The target was a DUF4351 domain-containing protein from Cyanophyceae. Its binding site was a mostly helical surface that included a short loop, and the binder was an antibody Fv with a heavy chain (HC) and a light chain (LC).

Target sequence: MRESVIYQDILQKGIAQGLAQGLAQGLAQGFAQGEKQGEVAVILRQLHRFCGPINLEIESRIQSLSKPQLEELSKALLDFTKLADLQQWLDSH

Starting design: VH: QVQLVQSGAEVKKPGASVKVSCKASGYTFTDYSMHWVRQAPGQGLEWMGYINPDFGYTKYAQNFQDRVTMTRDTSISTAYMELSRLRSDDTAVYYCARFNNQIDGTYGLDYWGQGTTVTVSS VL: DIVMSQSPSSLSASVGDRVTITCKSSQSLFYEMYNKNYLAWYQQKPGKSPKLLIYWASSRESGVPDRFSGSGSGTDFTLTISSLQPEDFATYYCQQDYDNLTFGQGTKLEIK

Here is the predicted structure of the unmutated complex.
């Protein structure tokens, strides 16, 4: 899986953007925001690969998940083969 | 009352950058994504992308991926769109628009800024 | 990208007329799991920002007069104005958000 190269690129862009925007608000907050940006970007890209297009409504729902829920989704999505699998997971979480 | 107020008109030369601001009021800024849409003279609407102001997540339309940067400052409820390496065909009115997908009934780009005219000429 | 094609590009009509504008998408906008079509209609008057009229193909936004109605599913959608008023002369856009977000090219509705 080419996860490491794609993940590192997305994470670096997410961290850089978070730090640039959050610098006046504190380094800890900016770093946490950048990590969530990278995690969401990777999850959405993987879901697109495994389940097809994700509409803006579902995209927004995924962005609102907590960090523990995003970590659980990142593991669960490896078994998804269709969009219904994502919906079922979202409905139970 | 929801209101989106954008920065004033800009005149730029090819190769420059422009940064348009959009100040939100009347709602919780971090609860709604902010979209950017442009309209060239006499032309239709073209989506550029969005930012989720809660944690700064962005998604850009493919045509703008290399040149657009969307940011926000949550302390002043303001979103920004920066377009670099401007060309004459970037001359357009640039809008910010709030995307509503909250449970309270509306879905879509429900409030728009007044638009910012950006003119790119030699 | 999903391409949105509107028809006609422009039309002339009189106050009181029934007007129909169509929008076709290059892919289905129907999301079976939620039983929704991710299609919206916007109105734009000259020099002004767009205004949301219809979302999910047929749901009318608050404050929009009931002479505006949306219909259709999948790839074929229609905006109908049942009795045209003077304030309805504008350009109308359809928009999908099934995959990213794209607009139709617009339909200009002019006074006859």
């Amino acid at each position: 899986m080419r996860e490491s190269v794609i993940y590192q690129d997305i994470l670096q862009k997410g961290i850089a953007q978070g730090l640039a925007q959050g610098l006046a608000q504190g380094l800890a907050q900016g770093f946490a925001q950048g990590e969530k940006q990278g995690e969401v970007a990777v999850i959405l890209r993987q879901l697109h690969r495994f389940c097809g297009p994700i509409n803006l409504e579902i995209e927004s729902r995924i962005q609102s998940l907590s960090k523990p829920q995003l970590e659980e989704l990142s593991k669960a999505l490896l078994d998804f083969t269709k969009l219904a699998d994502l919906q079922q997971w979202l409905d139970s979480h | 009352q929801v209101q989106l107020v954008q920065s004033g008109a800009e005149v730029k030369k090819p190769g420059a950058s422009v940064k348009v601001s959009c100040k939100a009021s009347g709602y919780t800024f971090t609860d709604y994504s902010m979209h950017w849409v442009r309209q060239a003279p006499g032309q239709g609407l073209e989506w550029m992308g969005y930012i989720n102001p809660d944690f700064g997540y962005t998604k850009y339309a493919q045509n703008f991926q290399d040149r657009v940067t969307m940011t926000r400052d949550t302390s002043i409820s303001t979103a920004y769109m920066e377009l670099s390496r401007l060309r004459s065909d970037d001359t357009a009115v640039y809008y910010c628009a709030r995307f509503n997908n909250q449970i309270d009934g509306t879905y879509g780009l429900d409030y728009w800024g007044q638009g910012t005219t950006v003119t790119v000429s030699s | 990208d999903i391409v949105m094609s509107q028809s006609p590009s422009s039309l002339s009509a009189s106050v009181g007329d029934r007007v129909t504008i169509t929008c076709k998408s290059s892919q289905s906008l129907f999301y079976e799991m939620y039983n929704k079509n991710y299609l919206a209609w916007y109105q734009q008057k000259p020099g002004k920002s767009p205004k949301l009229l219809i979302y999910w193909a047929s749901s009318r936004e608050s404050g929009v007069p009931d002479r505006f109605s949306g219909s259709g599913s999948g790839t074929d959608f229609t905006l109908t104005i049942s009795s045209l008023q003077p304030e309805d002369f504008a350009t109308y856009y359809c928009q999908q958000d099934y995959d990213n977000l794209t607009f139709g090219q617009g339909t200009k509705l002019e006074i006859k």

Numbering is sequential along each chain, and residues without an HC or LC label belong to the target. All structures and binding effects described here were computed, not measured.

In the starting design, HC CDR-H2 lay against the helical surface around Q37, V40 and Q63. Both CDR3 loops met L56, and LC CDR-L1 reached from E57 to Q87. Each candidate introduced one or two swaps into the template, meaning the best design at that point.

## Candidate 1: LC M33L

LC M33L replaced a CDR-L1 methionine that rested against A84 and Q87. Predicted binding went down sharply, and the template was retained. The variant could not be placed reliably on the target, so no contacts were available to explain why so conservative a swap cost so much.

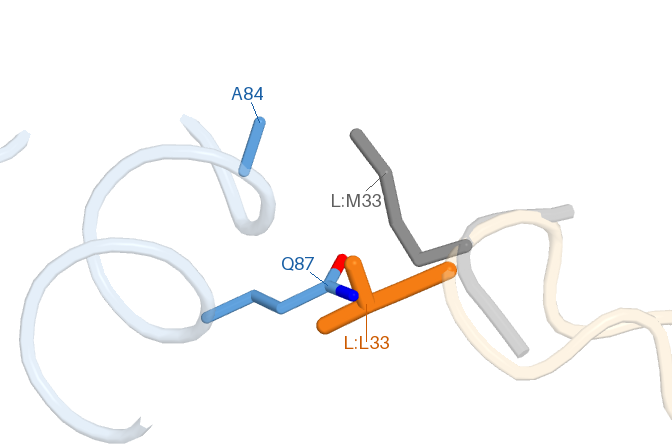
LC M33L laid onto the template's pose, with the old side chain in gray, the new one in orange and target residues A84 and Q87 in blue. These views use one predicted model apiece and draw its polar contacts as dashes; the discussion ignores those that don't recur across predictions.

## Candidate 2: HC G56Y

HC G56Y put a tyrosine in place of a CDR-H2 glycine that only grazed Q17, Q21 and Q37. Modelled binding deteriorated greatly versus the template, and the swap was dropped. No dependable binding geometry emerged. The ring may have lacked room, or the loop may have needed the backbone freedom of glycine.

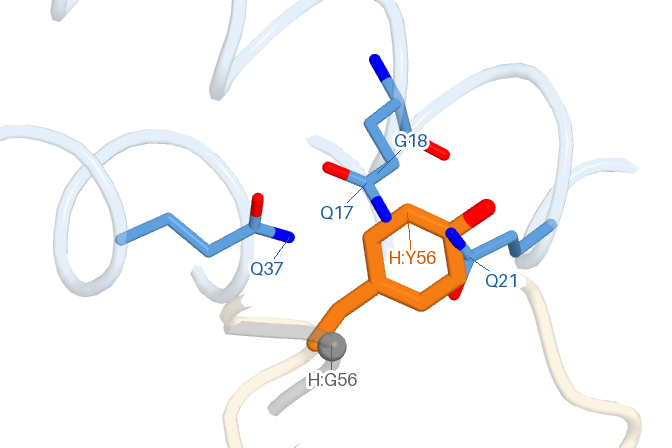
HC G56Y superimposed on the template's pose, near target Q17, G18, Q21 and Q37.

## Candidate 3: LC D99F

LC D99F exchanged a CDR-L3 aspartate, which lay against P53, for phenylalanine. The change seemed to help predicted binding, and this candidate became the template. The ring kept the P53 contact and also reached H48, while the neighbouring LC Y98 gained a backbone-to-backbone hydrogen bond with N55. An aromatic face probably suited the proline and histidine rings better than a small charged group did.

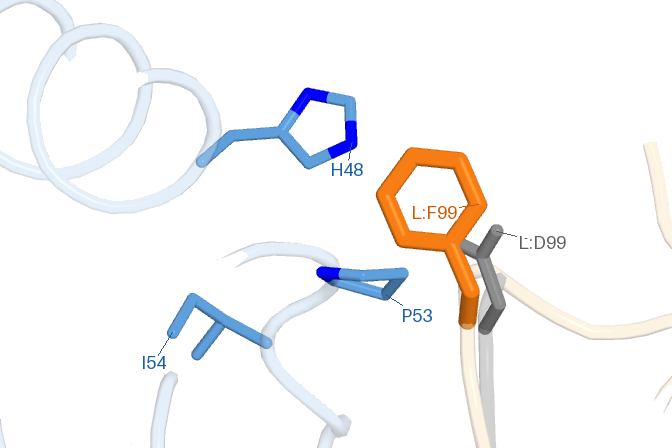
LC D99F with target H48, P53 and I54.

## Candidate 4: LC Y38R

LC Y38R replaced a CDR-L1 tyrosine that contacted N55 and E57 and hydrogen-bonded to the latter. The model indicated severely impaired binding, and the tyrosine stayed.

Arginine formed a hydrogen bond with N55 and a salt bridge with E57, and some packing was gained elsewhere. However, LC K36 lost its own salt bridge to E57, LC D97 lost its backbone hydrogen bond with L56, and LC Y31 left I58. The new charge pair apparently came at the expense of the surrounding network.

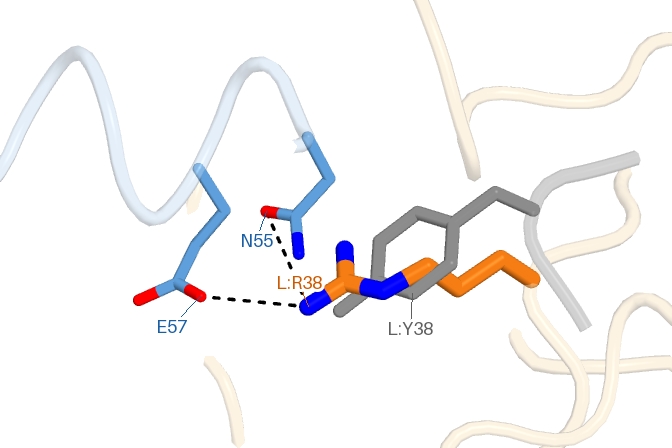
LC Y38R with target N55 and E57.

## Candidate 5: LC M33D

LC M33D substituted aspartate for the methionine beside A84 and Q87. Judged against the template, the predicted effect was roughly neutral, and the swap was not adopted. Aspartate still touched Q87 but no longer A84. This suggested that the position did not require a long hydrophobic side chain.

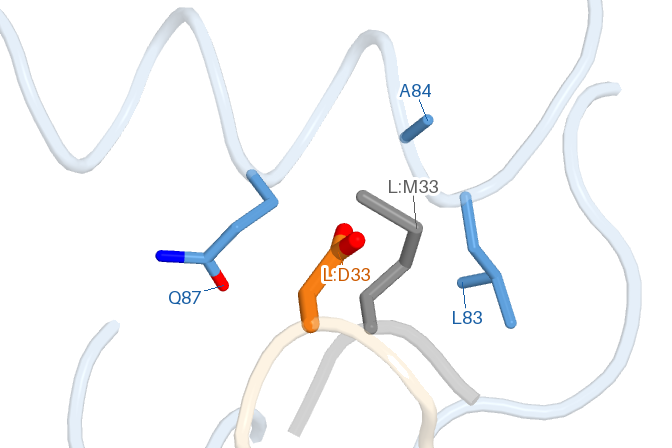
LC M33D with target L83, A84 and Q87.

## Candidate 6: HC H35I

HC H35I altered a CDR-H1 histidine in marginal contact with L56. Computed binding fell steeply, and the template stood. The variant had no trustworthy pose. This position usually lies near the junction of the two variable domains, so a branched aliphatic residue may have disturbed the support for the binding loops.

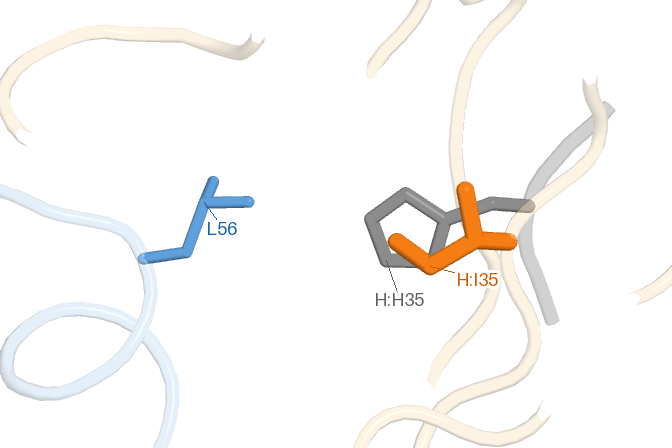
HC H35I with target L56.

## Candidate 7: LC N100V

LC N100V changed a CDR-L3 asparagine that only brushed L56. Predicted binding deteriorated markedly relative to the template, and the swap was discarded. Valine remained just as peripheral, and HC Y107 gained a hydrogen bond to the E57 backbone, so the contacts did not explain the loss. One possibility was that a β-branched residue fitted the loop's backbone shape poorly.

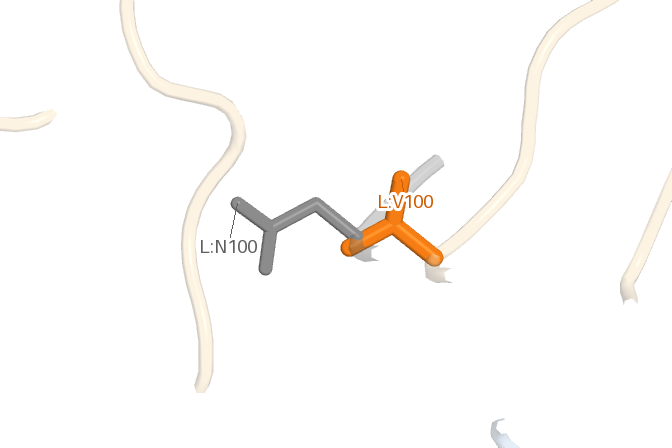
LC N100V, with no target residue close enough to be drawn.

## Candidate 8: LC Y98L and LC N100G

LC Y98L and LC N100G were combined in CDR-L3, where the tyrosine shared a backbone hydrogen bond with N55 and the asparagine lay at the edge of L56. The pair seemed to hurt modelled binding and was not kept.

Leucine settled against N55, and glycine made little contact with L56. The backbone bond between LC D97 and L56 disappeared, as did the contact of LC F99 with H48. The loop had probably shifted, although neither swap could be blamed alone.

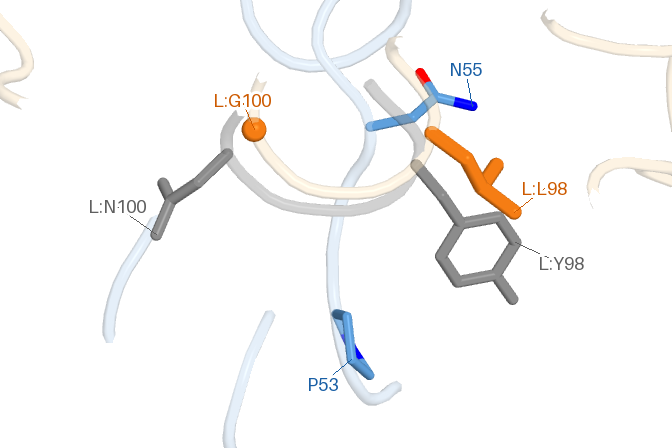
LC Y98L and LC N100G with target P53 and N55.

## Candidate 9: HC H35Y and LC F99W

HC H35Y enlarged the histidine bordering L56, and LC F99W enlarged the ring lying on H48 and P53. The prediction was for greatly impaired binding, leaving the template unchanged. No reliable complex was obtained. Either larger ring could have caused crowding. The earlier loss with HC H35I made removal of the histidine a plausible cause, but tryptophan was never tested separately.

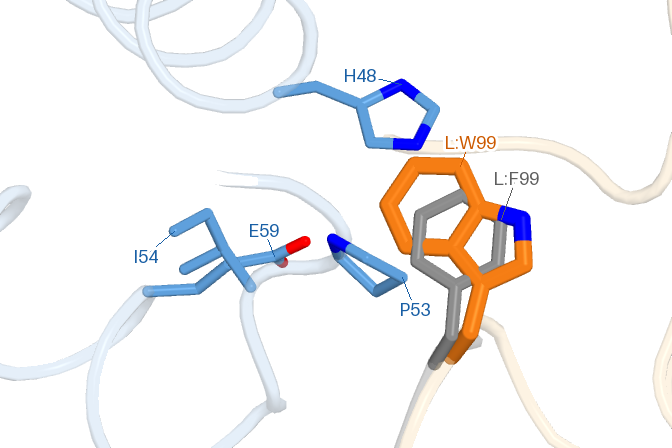
LC F99W laid onto the template's pose, with target H48, P53, I54 and E59.

## Candidate 10: HC Y107I and LC K36H

HC Y107I and LC K36H both changed partners of E57, which the tyrosine leaned on and the lysine held in a salt bridge. Their computed effect on binding was about neutral, and the template was kept.

Isoleucine scarcely reached E57, and histidine had no stable target contact. Elsewhere, HC Y50 gained L56, LC Y31 bonded to the P53 backbone and LC M33 traded A84 for I58, while CDR-L1 contacts with N55 and Q87 were lost. These gains and losses may have cancelled out.

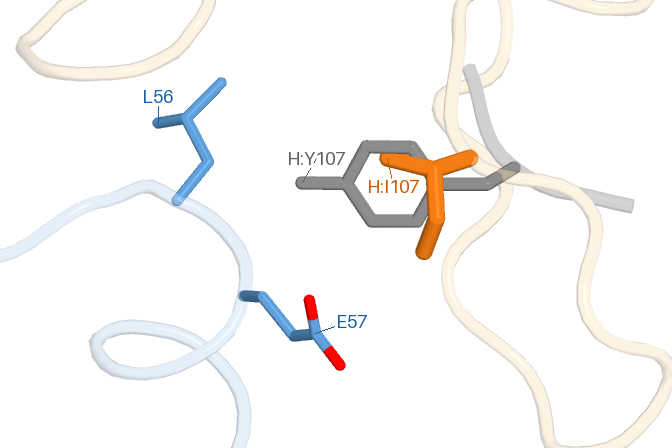
HC Y107I with target L56 and E57.

## Candidate 11: HC D54T and LC Y31V

HC D54T replaced an aspartate at the fringe of Q33, and LC Y31V replaced a tyrosine seated against I58 and L83. Expected binding dropped heavily, and neither swap was retained. The variant's placement on the target was uncertain. Valine was probably too short to cover the same hydrophobic patch, though the HC swap could also have been responsible.

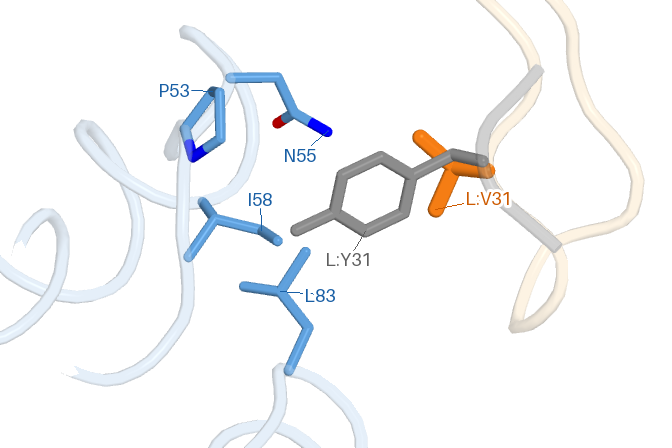
LC Y31V superimposed on the template's pose, with target P53, N55, I58 and L83.

## Candidate 12: LC D97S

LC D97S shortened a CDR-L3 residue that both packed against L56 and shared a backbone hydrogen bond with it. Predicted binding deteriorated versus the template, so aspartate remained. Serine preserved the hydrogen bond but lost the packing, and a new contact between LC Y98 and N55 apparently did not compensate. The aspartate side chain therefore seemed to contribute in its own right.

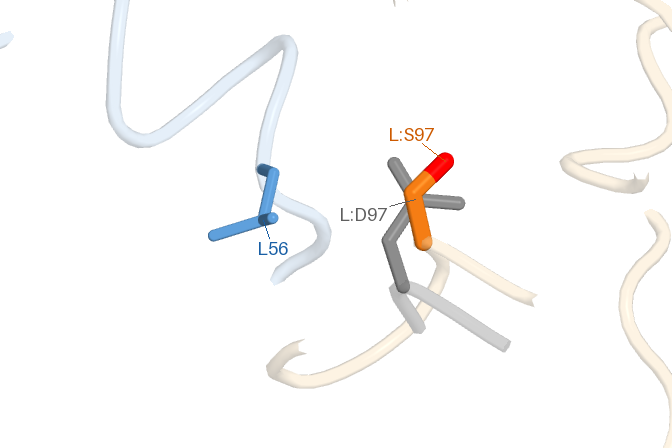
LC D97S with target L56.

## Candidate 13: LC Y34L and LC K36N

LC Y34L replaced a tyrosine touching E57, I58 and Q87, and LC K36N replaced the lysine paired with E57. Together the changes appeared to help predicted binding, and both entered the template.

Leucine kept E57 and I58, while asparagine made no lasting target contact. HC Y50 gained L56, LC Y31 left I58 and bonded to the P53 backbone, LC M33 moved from A84 to I58, and LC Y38 lost N55. Much of this rearrangement also occurred in the neutral candidate 10, so it did not fully explain the gain. Both candidates suggested that the salt bridge was dispensable, but neither swap here could be credited alone.

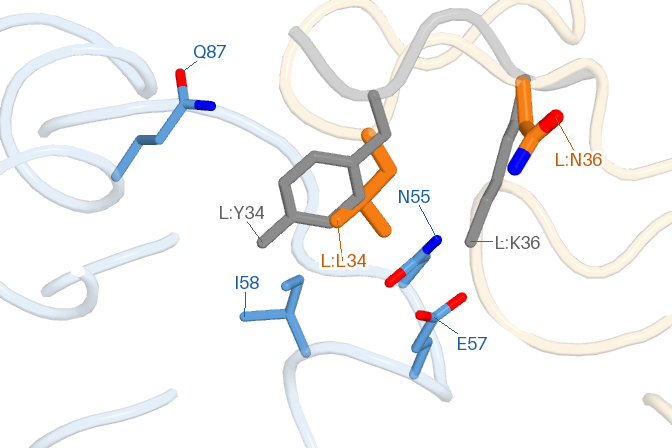
LC Y34L and LC K36N with target N55, E57, I58 and Q87.

## Candidate 14: LC M33P

LC M33P replaced the methionine, which by then contacted I58, L83, L86 and Q87 and made a backbone hydrogen bond to Q87. The model returned improved binding, and the swap was carried forward.

Proline sat against L83, A84 and Q87. HC H35 closed in on L56, and HC N101 gained packing with E57 and a hydrogen bond to its backbone. Meanwhile, LC Y31 released P53 and N55, and LC L34 released E57. Proline may have held CDR-L1 in a favorable shape. Since leucine had fared badly and aspartate was neutral, albeit in earlier templates, hydrophobicity alone was an unlikely explanation.

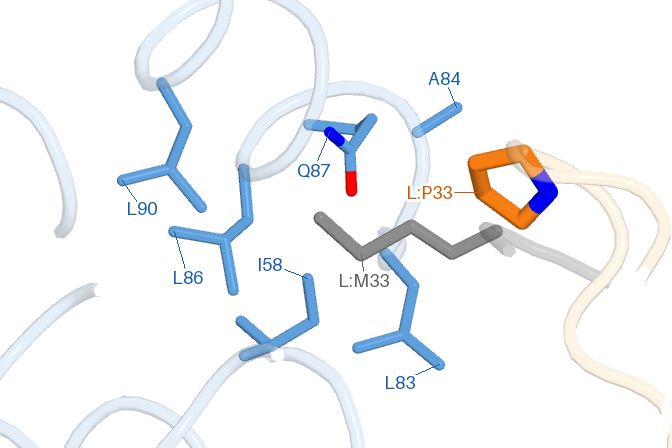
LC M33P with target I58, L83, A84, L86, Q87 and L90.

## Candidate 15: LC L34R and LC F99Y

LC L34R placed a charge at the leucine adjoining Q87, and LC F99Y added a hydroxyl to the ring on H48 and P53. The predicted effect was a reduction in binding relative to the template, and both were set aside.

The new residues kept the same partners. However, HC H35 and HC Y50 lost L56 as LC L101 gained it, and HC N101 lost its bond to the E57 backbone. The cost may thus have been indirect, and it could not be assigned to either swap.

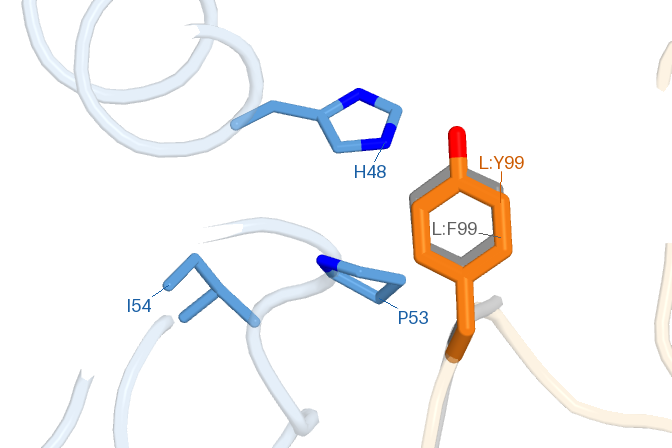
LC F99Y with target H48, P53 and I54.

## Candidate 16: LC D97T

LC D97T substituted threonine for the aspartate that held L56 through packing and a backbone hydrogen bond. Computed binding went far down, and the swap was rejected.

Threonine hardly reached L56. LC Y98 took over the backbone bond and LC L101 gained contact with L56, but HC H35 lost L56, HC Y57 lost Q37 and HC N101 lost its bond to E57. Both serine and threonine removed the carboxylate, and the branching of threonine may additionally have distorted the loop.

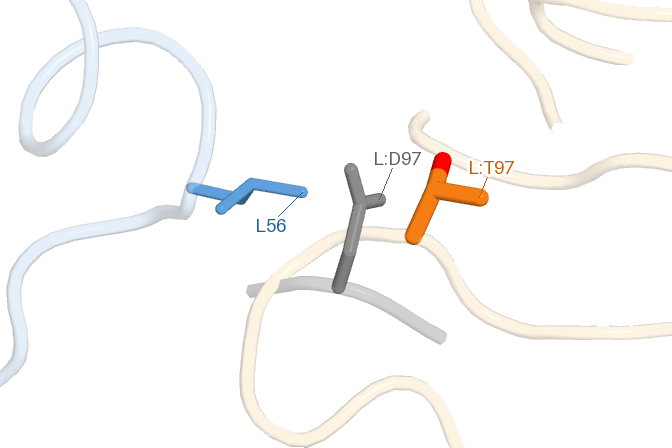
LC D97T with target L56.

## Final design and target preferences

The best design was candidate 14, which carried LC M33P, LC Y34L, LC K36N and LC D99F. It was predicted to bind far better than the starting design, and its interface was modelled with confidence.

Final design: VH: QVQLVQSGAEVKKPGASVKVSCKASGYTFTDYSMHWVRQAPGQGLEWMGYINPDFGYTKYAQNFQDRVTMTRDTSISTAYMELSRLRSDDTAVYYCARFNNQIDGTYGLDYWGQGTTVTVSS VL: DIVMSQSPSSLSASVGDRVTITCKSSQSLFYEPLNNNYLAWYQQKPGKSPKLLIYWASSRESGVPDRFSGSGSGTDFTLTISSLQPEDFATYYCQQDYFNLTFGQGTKLEIK

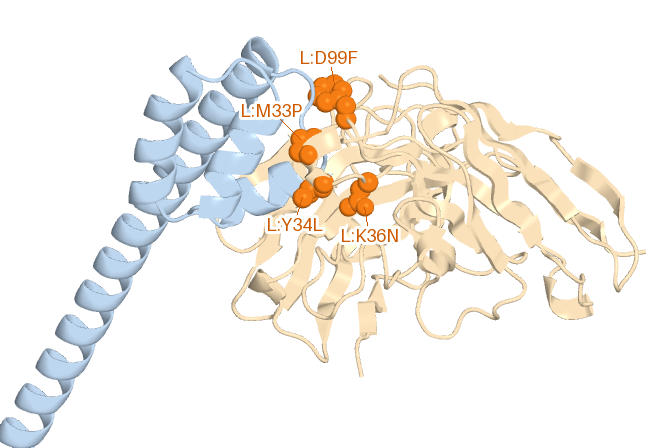
The final complex, with the target in pale blue, the binder in pale orange and the side chains that differ from the start as orange spheres.

The predictions favored a binder that enclosed N55, L56 and E57. HC H35, HC Y50, HC F99 and LC D97 surrounded L56, while the backbones of LC D97 and LC Y98 paired with L56 and N55. E57 was held by uncharged hydrogen-bonding residues: LC Y38, HC N101, HC Q102 and HC Y107. The aromatic HC F55 and HC Y57 covered the helix around Q37 and V40, HC Y50 and HC N52 bonded to Q63, and HC K59 paired with E59, although none of these five was varied.

Around this core, the predictions favored phenylalanine at LC 99 against H48 and P53, proline at LC 33 against L83, A84 and Q87, and leucine at LC 34 together with asparagine at LC 36. They argued against arginine at LC 38, leucine at LC 33 and small hydroxyl residues in place of LC D97. Paired swaps gave weaker grounds for keeping LC Y31 and LC Y98. The predictions also favored preserving HC H35, HC G56 and LC N100, where swaps were costly even though the original residues had made little contact with the target.